Designing a minibinder against a tea plant thioredoxin

The target is thioredoxin H-type-like isoform X1 from Camellia sinensis.

Target sequence: MGGSYSDLGLDKSESEADDGSSPITTLKSVKDWDNKVAESKTPQNKNKLIVVDFTASWCIFCKIIAPAVKEYAQKYSNVEFLKIDMTSPQTPFMDVARKYDVRGYPTFIMMKNGESVEKVIGAKDYMCSRINRGESWIPW

Starting binder sequence: NKELEKKLKRLEEQKEFMIEQFKFMMEEFKEVMEELKKFAKNNKKKKKKIGIQMKILSIQFAKSVAENAKMQKKLIEMIEEVKKKLKQ

Folding the sequences together gives this model.
Amino acid sequence: MGGSYSDLGLDKSESEADDGSSPITTLKSVKDWDNKVAESKTPQNKNKLIVVDFTASWCIFCKIIAPAVKEYAQKYSNVEFLKIDMTSPQTPFMDVARKYDVRGYPTFIMMKNGESVEKVIGAKDYMCSRINRGESWIPW
Amino acid sequence: NKELEKKLKRLEEQKEFMIEQFKFMMEEFKEVMEELKKFAKNNKKKKKKIGIQMKILSIQFAKSVAENAKMQKKLIEMIEEVKKKLKQ
Repeated sequence: MGGSYSDLGLDKSESEADDGSSPITTLKSVKDWDNKVAESKTPQNKNKLIVVDFTASWCIFCKIIAPAVKEYAQKYSNVEFLKIDMTSPQTPFMDVARKYDVRGYPTFIMMKNGESVEKVIGAKDYMCSRINRGESWIPW
Repeated sequence: NKELEKKLKRLEEQKEFMIEQFKFMMEEFKEVMEELKKFAKNNKKKKKKIGIQMKILSIQFAKSVAENAKMQKKLIEMIEEVKKKLKQ
């Protein structure tokens, strides 16, 4: 079984998952998305960074980067991490993805105050950075 | 049958979108494999380890392609069902 992160060079503490709560919120509907955007515009949240991960379970590069995303979500508790699962062809999120010009997975949209402020596409830069450091990038 | 026509248009858009995402994954895989080859060529000590990682990545990529194909098949079946209803 190639599921162990520690053996494949992504040294993520498995103890971080033992708390029983996910630091990443998976959105279930476009209504959930609309609510999150509205919440981001409130005075208490307008300066809070939201990272939105457009991902699919069949996407190998999503799998490769997932442990790093989880680590960042745990480390930066002041940043809200959302996941939009595009696996199903019947995903309700196609219009959301089109609005932000999502052309590949994974795509990360950084949002503040209801607006996209940055976009990171793919896992290539992450993988190349680890290669240049002589590190393993395969989490299984 | 405006509702069925809207549904068909949306399913076709979803199919096109899925094909775009598949193309992106194929291109990114090609680019990553090329970078791995370059690194292995320039790093004799890690060449064998990198080769193993390339084989593992290729196997997982093939699984990703197969899963995507299953999802596309589901979408095509839905499109054909709606097309049949529109002919009635």

All structures and outcomes described here are computed predictions, not measurements.

Candidate 1 makes the binder mutations Glu20Gly, Glu35Ala and Glu67Ala. In the starting design, Glu20 forms a salt bridge with target Arg98, Glu35 rests against target Cys128, and Glu67 hydrogen-bonds to target Ser57 beside Trp58. The candidate ranks worse, so the starting design remains the parent. The salt bridge and hydrogen bond disappear, and binder Phe17 slips off target Ala97 and Arg98. Any of these losses could contribute.

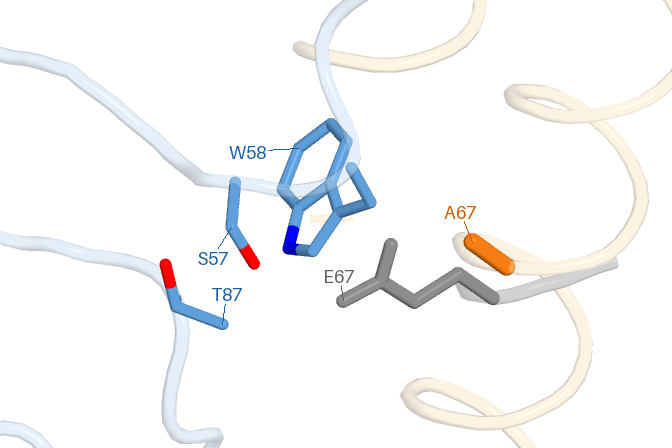
Glu67Ala near target Ser57, Trp58 and Thr87, with the old side chain gray, the new one orange and target residues blue. The close-ups each come from a single predicted structure, whose polar contacts are dashed; the description keeps to bonds found in a majority of the models.

Candidate 2 combines Leu36Phe, Phe39Lys and Leu57Phe. Leu36 and Phe39, in the binder's first helix, both touch target Ile131, and Leu36 also meets Trp137. Leu57, in the second helix, only grazes target Ile60 and Ile64. This set is predicted to strengthen binding and becomes the parent. Phe57 now lies against target Ile60, Phe61, Ile64, Met127 and Trp137, while Phe36 adds Met127 and Lys39 keeps Ile131. The two rings probably fill this hydrophobic patch better than leucines, though neither is tested alone.

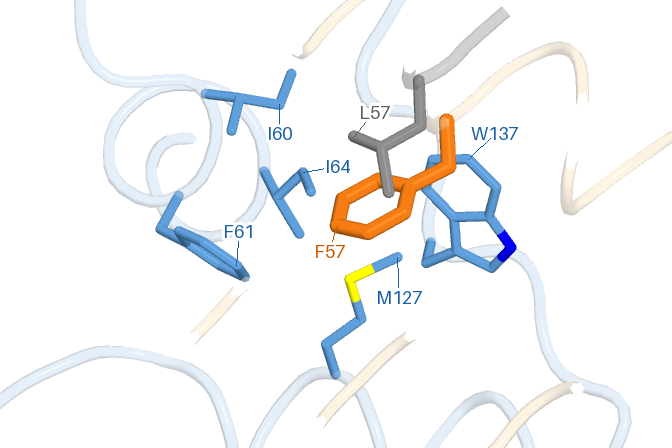
Leu57Phe with target Ile60, Phe61, Ile64, Met127 and Trp137.

Candidate 3 carries Glu20Met and Phe36Gln. Glu20 now makes only glancing contact with target Arg98 and Arg103, whereas Phe36 covers target Met127, Ile131 and Trp137. The pair scores below the parent and is dropped. Met20 settles against Arg103, but Gln36 retains only Ile131. A polar amide is likely a poor substitute for a ring on this greasy surface.

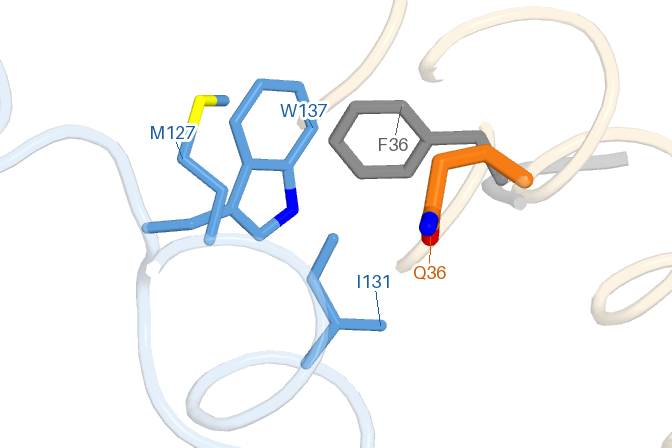
Phe36Gln with target Met127, Ile131 and Trp137.

Candidate 4 introduces Phe17Trp, Phe24Gln and Ile56Leu. Phe17 sits against target Met86, Met94, Ala97 and Arg98. Phe24 spans target Arg103, Gly104, Ile121 and Gly122, and Ile56 brushes target Trp137, Ile138 and Trp140. The mutations are predicted to be harmful and are not kept. Trp17 adds target Val102 and a hydrogen bond to Tyr105, but Gln24 lets go of Ile121 and Gly122. Glycines leave flat backbone exposed for a ring to cover, so losing Phe24 is a plausible cause.

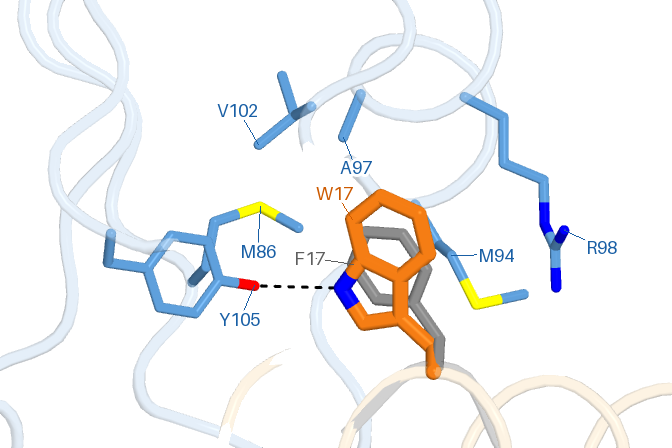
Phe17Trp with target Met86, Met94, Ala97, Arg98, Val102 and Tyr105.

Candidate 5 tests Glu13Ser, Phe22Leu and Met78Lys. Glu13 lightly touches target Met94 and Arg98, Phe22 skims target Trp58, and Met78 leans on target Gln90. The set is predicted to be harmless, with no gain, and the parent stays. Ser13 hydrogen-bonds to Arg98, while Leu22 and Lys78 contribute little and binder Arg10 loses its salt bridge to target Asp95. These peripheral changes may be minor, or may cancel.

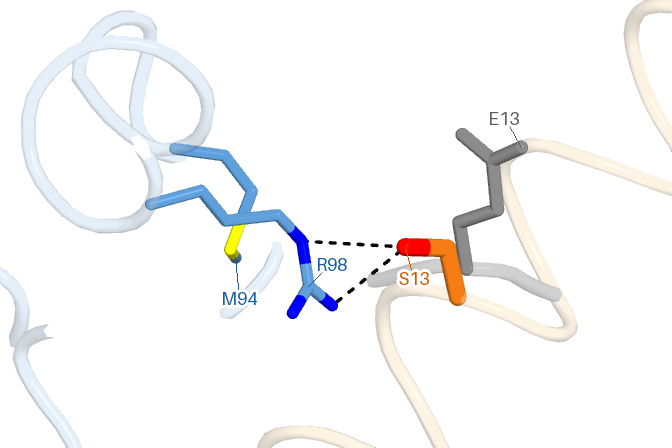
Glu13Ser with target Met94 and Arg98.

Candidate 6 brings together Arg10Ser, Gln21Glu and Phe36Gln. Arg10 contacts target Met94 and Asp95, and Phe36 lies on the hydrophobic patch. Gln21 rests along target Arg103 to Tyr105, hydrogen-bonding to the backbone of Val102 and Gly104. The candidate ranks far worse and is discarded. Ser10 loses contact, and Gln36 again misses Met127. Glu21 bonds to the Tyr105 backbone instead, while binder Phe17, Met18 and Phe24 each lose a partner. Placing a charge against this loop may add to the cost of removing Phe36.

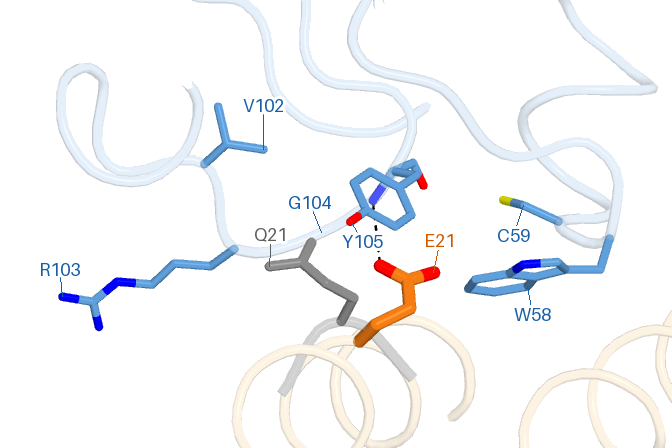
Gln21Glu with target Trp58, Cys59 and Val102 to Tyr105.

Candidate 7 pairs Phe22Leu with Met25Leu. Phe22 is at the edge of target Trp58, and Met25 reaches target Trp58, Cys59 and Phe61. The result scores level with the parent, which is retained. Leu22 has no lasting contact, and Leu25 keeps only Phe61. A shorter hydrophobic side chain apparently suffices at position 25.

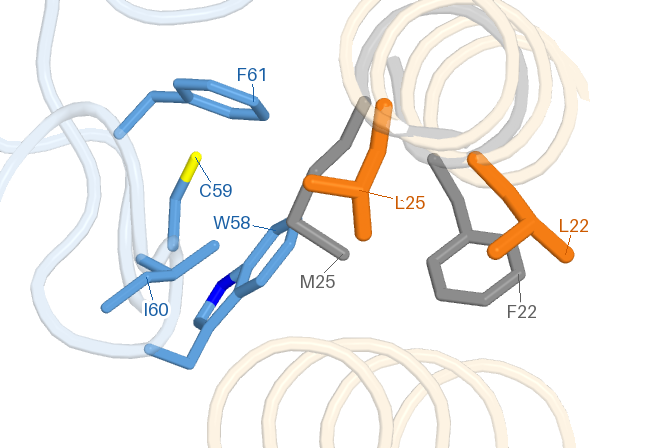
Met25Leu and Phe22Leu with target Trp58, Cys59, Ile60 and Phe61.

Candidate 8 makes Phe29Leu, Glu35Lys and Ile52His. Phe29 just reaches target Phe61, Glu35 touches target Cys128 and hydrogen-bonds to Asn132, and Ile52 has no stable partner. Binding is predicted to weaken, so the parent is unchanged. Lys35 meets Cys128 and Ile131 without the hydrogen bond, while Leu29 and His52 change little. Farther away, binder Gln21 loses its backbone hydrogen bonds. The contacts point to no single cause.

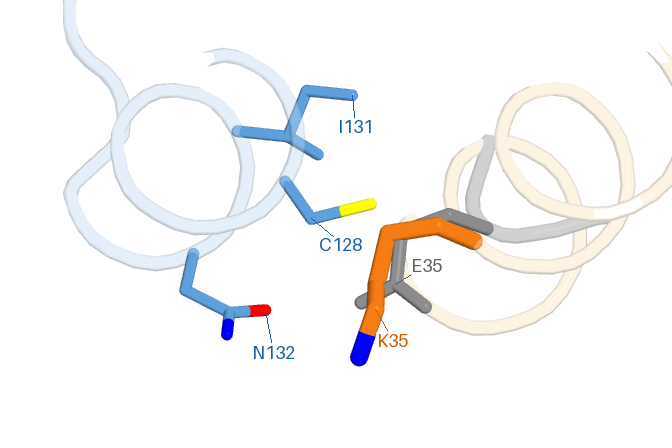
Glu35Lys with target Cys128, Ile131 and Asn132.

Candidate 9 carries Glu31Phe, Phe57Trp and Asn68Met. Glu31 forms a salt bridge with target Lys124, Phe57 occupies the hydrophobic patch, and Asn68 touches target Trp58. It scores far below the parent and is set aside. Met68 keeps Trp58, but Phe31 cannot pair with the lysine's charge, and Trp57 loses target Trp137. Binder Met25 also leaves target Cys59 and Phe61, and binder Glu28 loses a backbone bond to Lys124. The missing charge, an oversized ring, or both may unsettle the central interface.

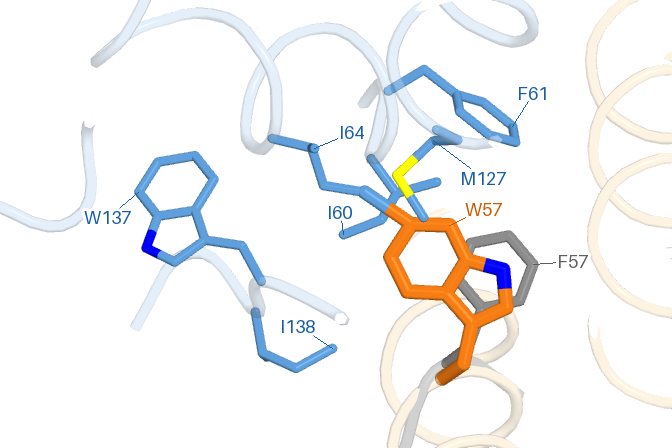
Phe57Trp with target Ile60, Phe61, Ile64, Met127, Trp137 and Ile138.

Candidate 10 combines Gln21Trp, Ile52Phe and Gln53Leu. Gln21 lies on the target loop around Gly104, Ile52 makes no regular contact, and Gln53 grazes target Trp137. The set is predicted to be very harmful and is dropped. Phe52 and Leu53 both reach target Trp140, and Trp21 extends to target Trp58 and Cys59. Yet binder Phe17, Met18 and Phe24 lose the same partners as with Glu21. The bulky ring may shift the helix, a reminder that new contacts can displace existing ones.

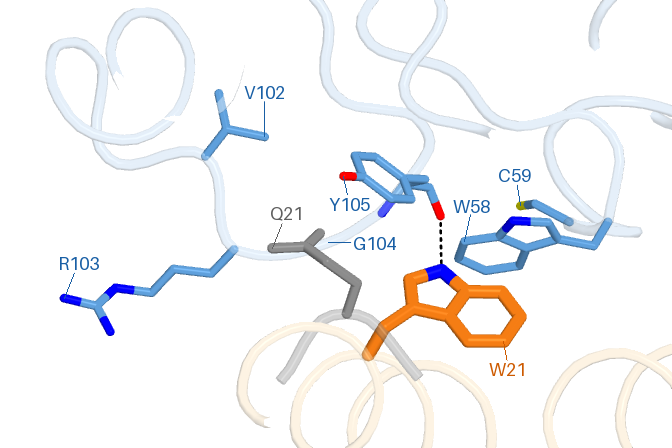
Gln21Trp with target Trp58, Cys59 and Val102 to Tyr105.

Candidate 11 tests Glu31Asp and Ile59Val. Glu31 pairs with target Lys124, and binder Ile59 has no consistent target contact. The candidate ranks about the same, and the parent stands. Asp31 preserves the salt bridge, and Val59 stays uninvolved. Charge seems to matter more than length at position 31.

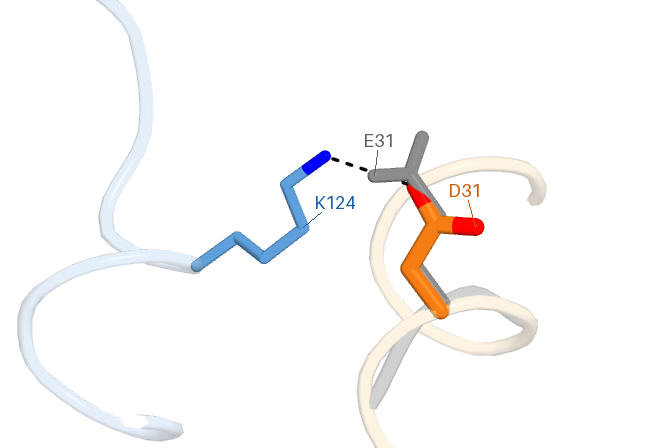
Glu31Asp with target Lys124.

Candidate 12 introduces Glu35Ala and Leu75Ala. Glu35 contacts target Cys128 and Asn132, and Leu75 rests on target Pro89. The pair scores above the parent and replaces it. The alanines keep Cys128 and Pro89, although the Asn132 hydrogen bond goes. Binder Phe22 gains firmer contact with target Trp58, and binder Gln14 bonds to the backbone of target Thr91. Small, helix-favoring residues may let the binder seat more closely. Glu35Ala also appears in candidate 1, which ranks worse, so its own contribution is uncertain.

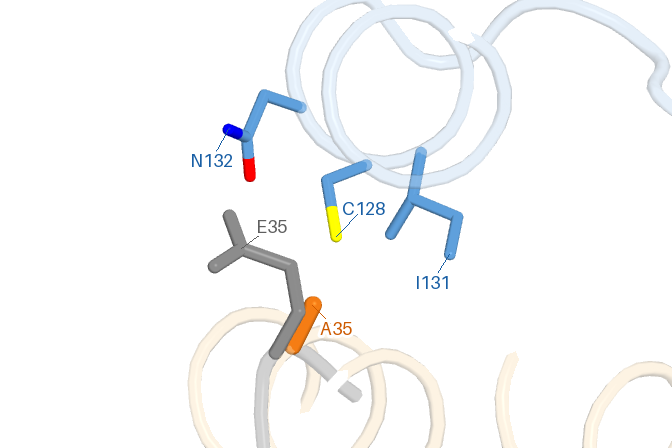
Glu35Ala with target Cys128, Ile131 and Asn132.

Candidate 13 makes Gln14Asp, Gln21Pro and Asn68Phe. Gln14 touches target Thr91 and Met94, Gln21 bonds to the backbone of target Val102 and Gly104, and Asn68 meets target Trp58. These mutations are predicted to be helpful, and all three pass into the new parent. Asp14 forms a salt bridge with target Arg98, and Phe68 puts an aromatic ring against Trp58. Pro21 fits against target Arg103, Gly104 and Tyr105 without glutamine's hydrogen bonds. Proline usually strains a helix, but its compact, uncharged ring may suit this spot better than glutamate or tryptophan. The gain cannot be assigned to one mutation.

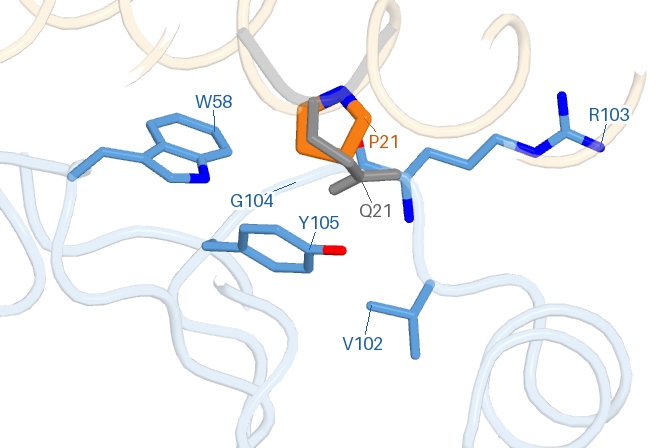
Gln21Pro with target Trp58 and Val102 to Tyr105.

Candidate 14 pairs Met71Gln with Lys85Glu. Met71 covers target Thr87, Ser88 and Pro89, while Lys85 has no steady partner. Predicted binding is essentially unchanged, and the parent is kept. Gln71 holds only Thr87, and Glu85 remains out of contact. Close packing on this target loop appears to be optional.

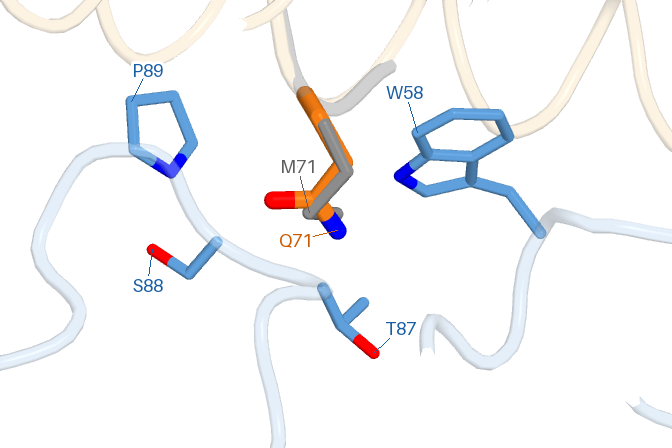
Met71Gln with target Trp58, Thr87, Ser88 and Pro89.

Candidate 15 carries Phe24Tyr and Met71Leu. Phe24 lies across target Gly104, Ile121 and Gly122, and Met71 covers target Thr87 to Pro89. The pair is predicted to be harmless but does not displace the parent. Tyr24 keeps Gly104 and Ile121, and Leu71 touches target Trp58 and Thr87. Compared with Gln24 in candidate 4, this suggests that an aromatic ring is the useful feature at position 24.

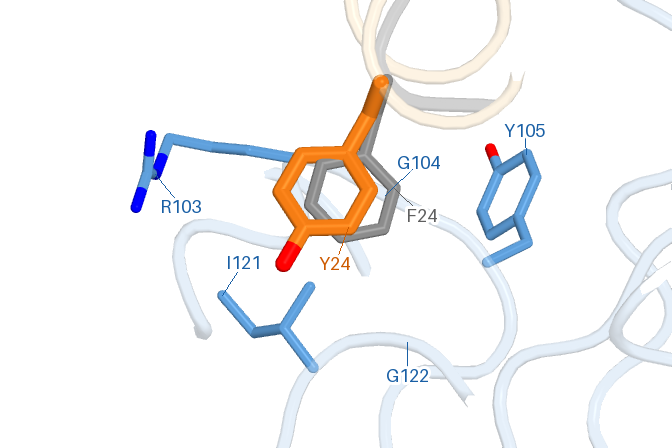
Phe24Tyr with target Arg103, Gly104, Tyr105, Ile121 and Gly122.

Candidate 16 combines Glu20Gly, Gln53Glu and Met71Val. Glu20 leans on target Arg103, Gln53 skims target Trp137, and Met71 sits on target Thr87 to Pro89. It scores alongside the parent and is not carried forward. All three new residues make only faint contact, which suggests that these positions bear little of the load in this parent.

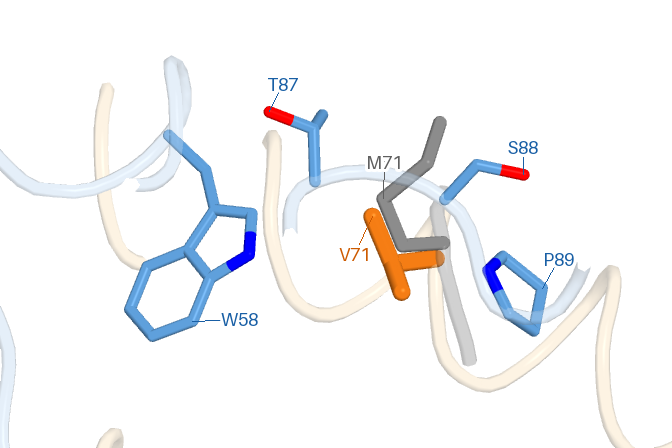
Met71Val with target Trp58, Thr87, Ser88 and Pro89.

Candidate 17 tests Phe29Met, Ile56Phe and Glu67Tyr. Phe29 brushes target Phe61, Ile56 touches target Ile138 and Trp140, and Glu67 contacts target Trp58 and pairs with Lys63. The ranking holds about even, leaving the parent in place. Met29 remains marginal, Phe56 adds target Trp137, and Tyr67 trades the salt bridge for contact with target Ser57 and Thr87. Extra aromatic surface at these edges brings no evident benefit.

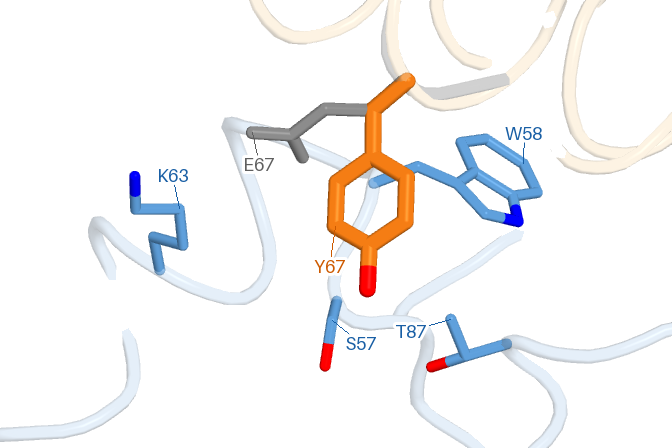
Glu67Tyr with target Ser57, Trp58, Lys63 and Thr87.

The best design is candidate 13, which carries Gln14Asp, Gln21Pro, Glu35Ala, Leu36Phe, Phe39Lys, Leu57Phe, Asn68Phe and Leu75Ala. It ranks far better than the starting design, and its interface is predicted with confidence.

Final binder sequence: NKELEKKLKRLEEDKEFMIEPFKFMMEEFKEVMEAFKKKAKNNKKKKKKIGIQMKIFSIQFAKSVAEFAKMQKKAIEMIEEVKKKLKQ

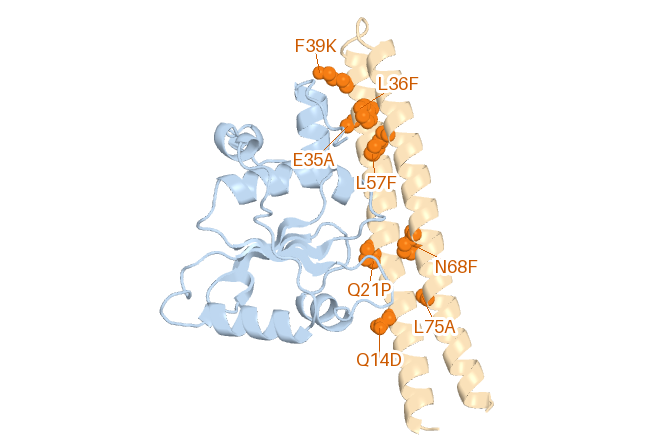
The final complex, with the target pale blue, the binder pale orange and side chains that differ from the start as orange spheres.

The predictions favor a binder that covers the target's Ile60, Phe61, Ile64, Met127, Ile131 and Trp137 with phenylalanines at binder positions 36 and 57. They also favor an aromatic ring at 24 over target Gly104 and Ile121, and a hydrophobic residue at 25 beside target Phe61. The best design further places Phe17 against target Met94, compact Pro21 against the Gly104 loop, and Phe68 against Trp58, with alanines at 35 and 75. Acidic residues meet the target's positive charges: Asp14 pairs with Arg98, and glutamate or aspartate at 31 pairs with Lys124. Binder Glu28, never varied, bonds to the backbone of target Ala123 and Lys124. Binder positions 20, 22 and 71 appear tolerant.

Because the mutations come in groups, the warnings are inferences too. The predictions disfavor glutamine at binder position 24 or 36, glutamate or tryptophan at 21, and enlarging position 57 to tryptophan while giving up the acid at 31.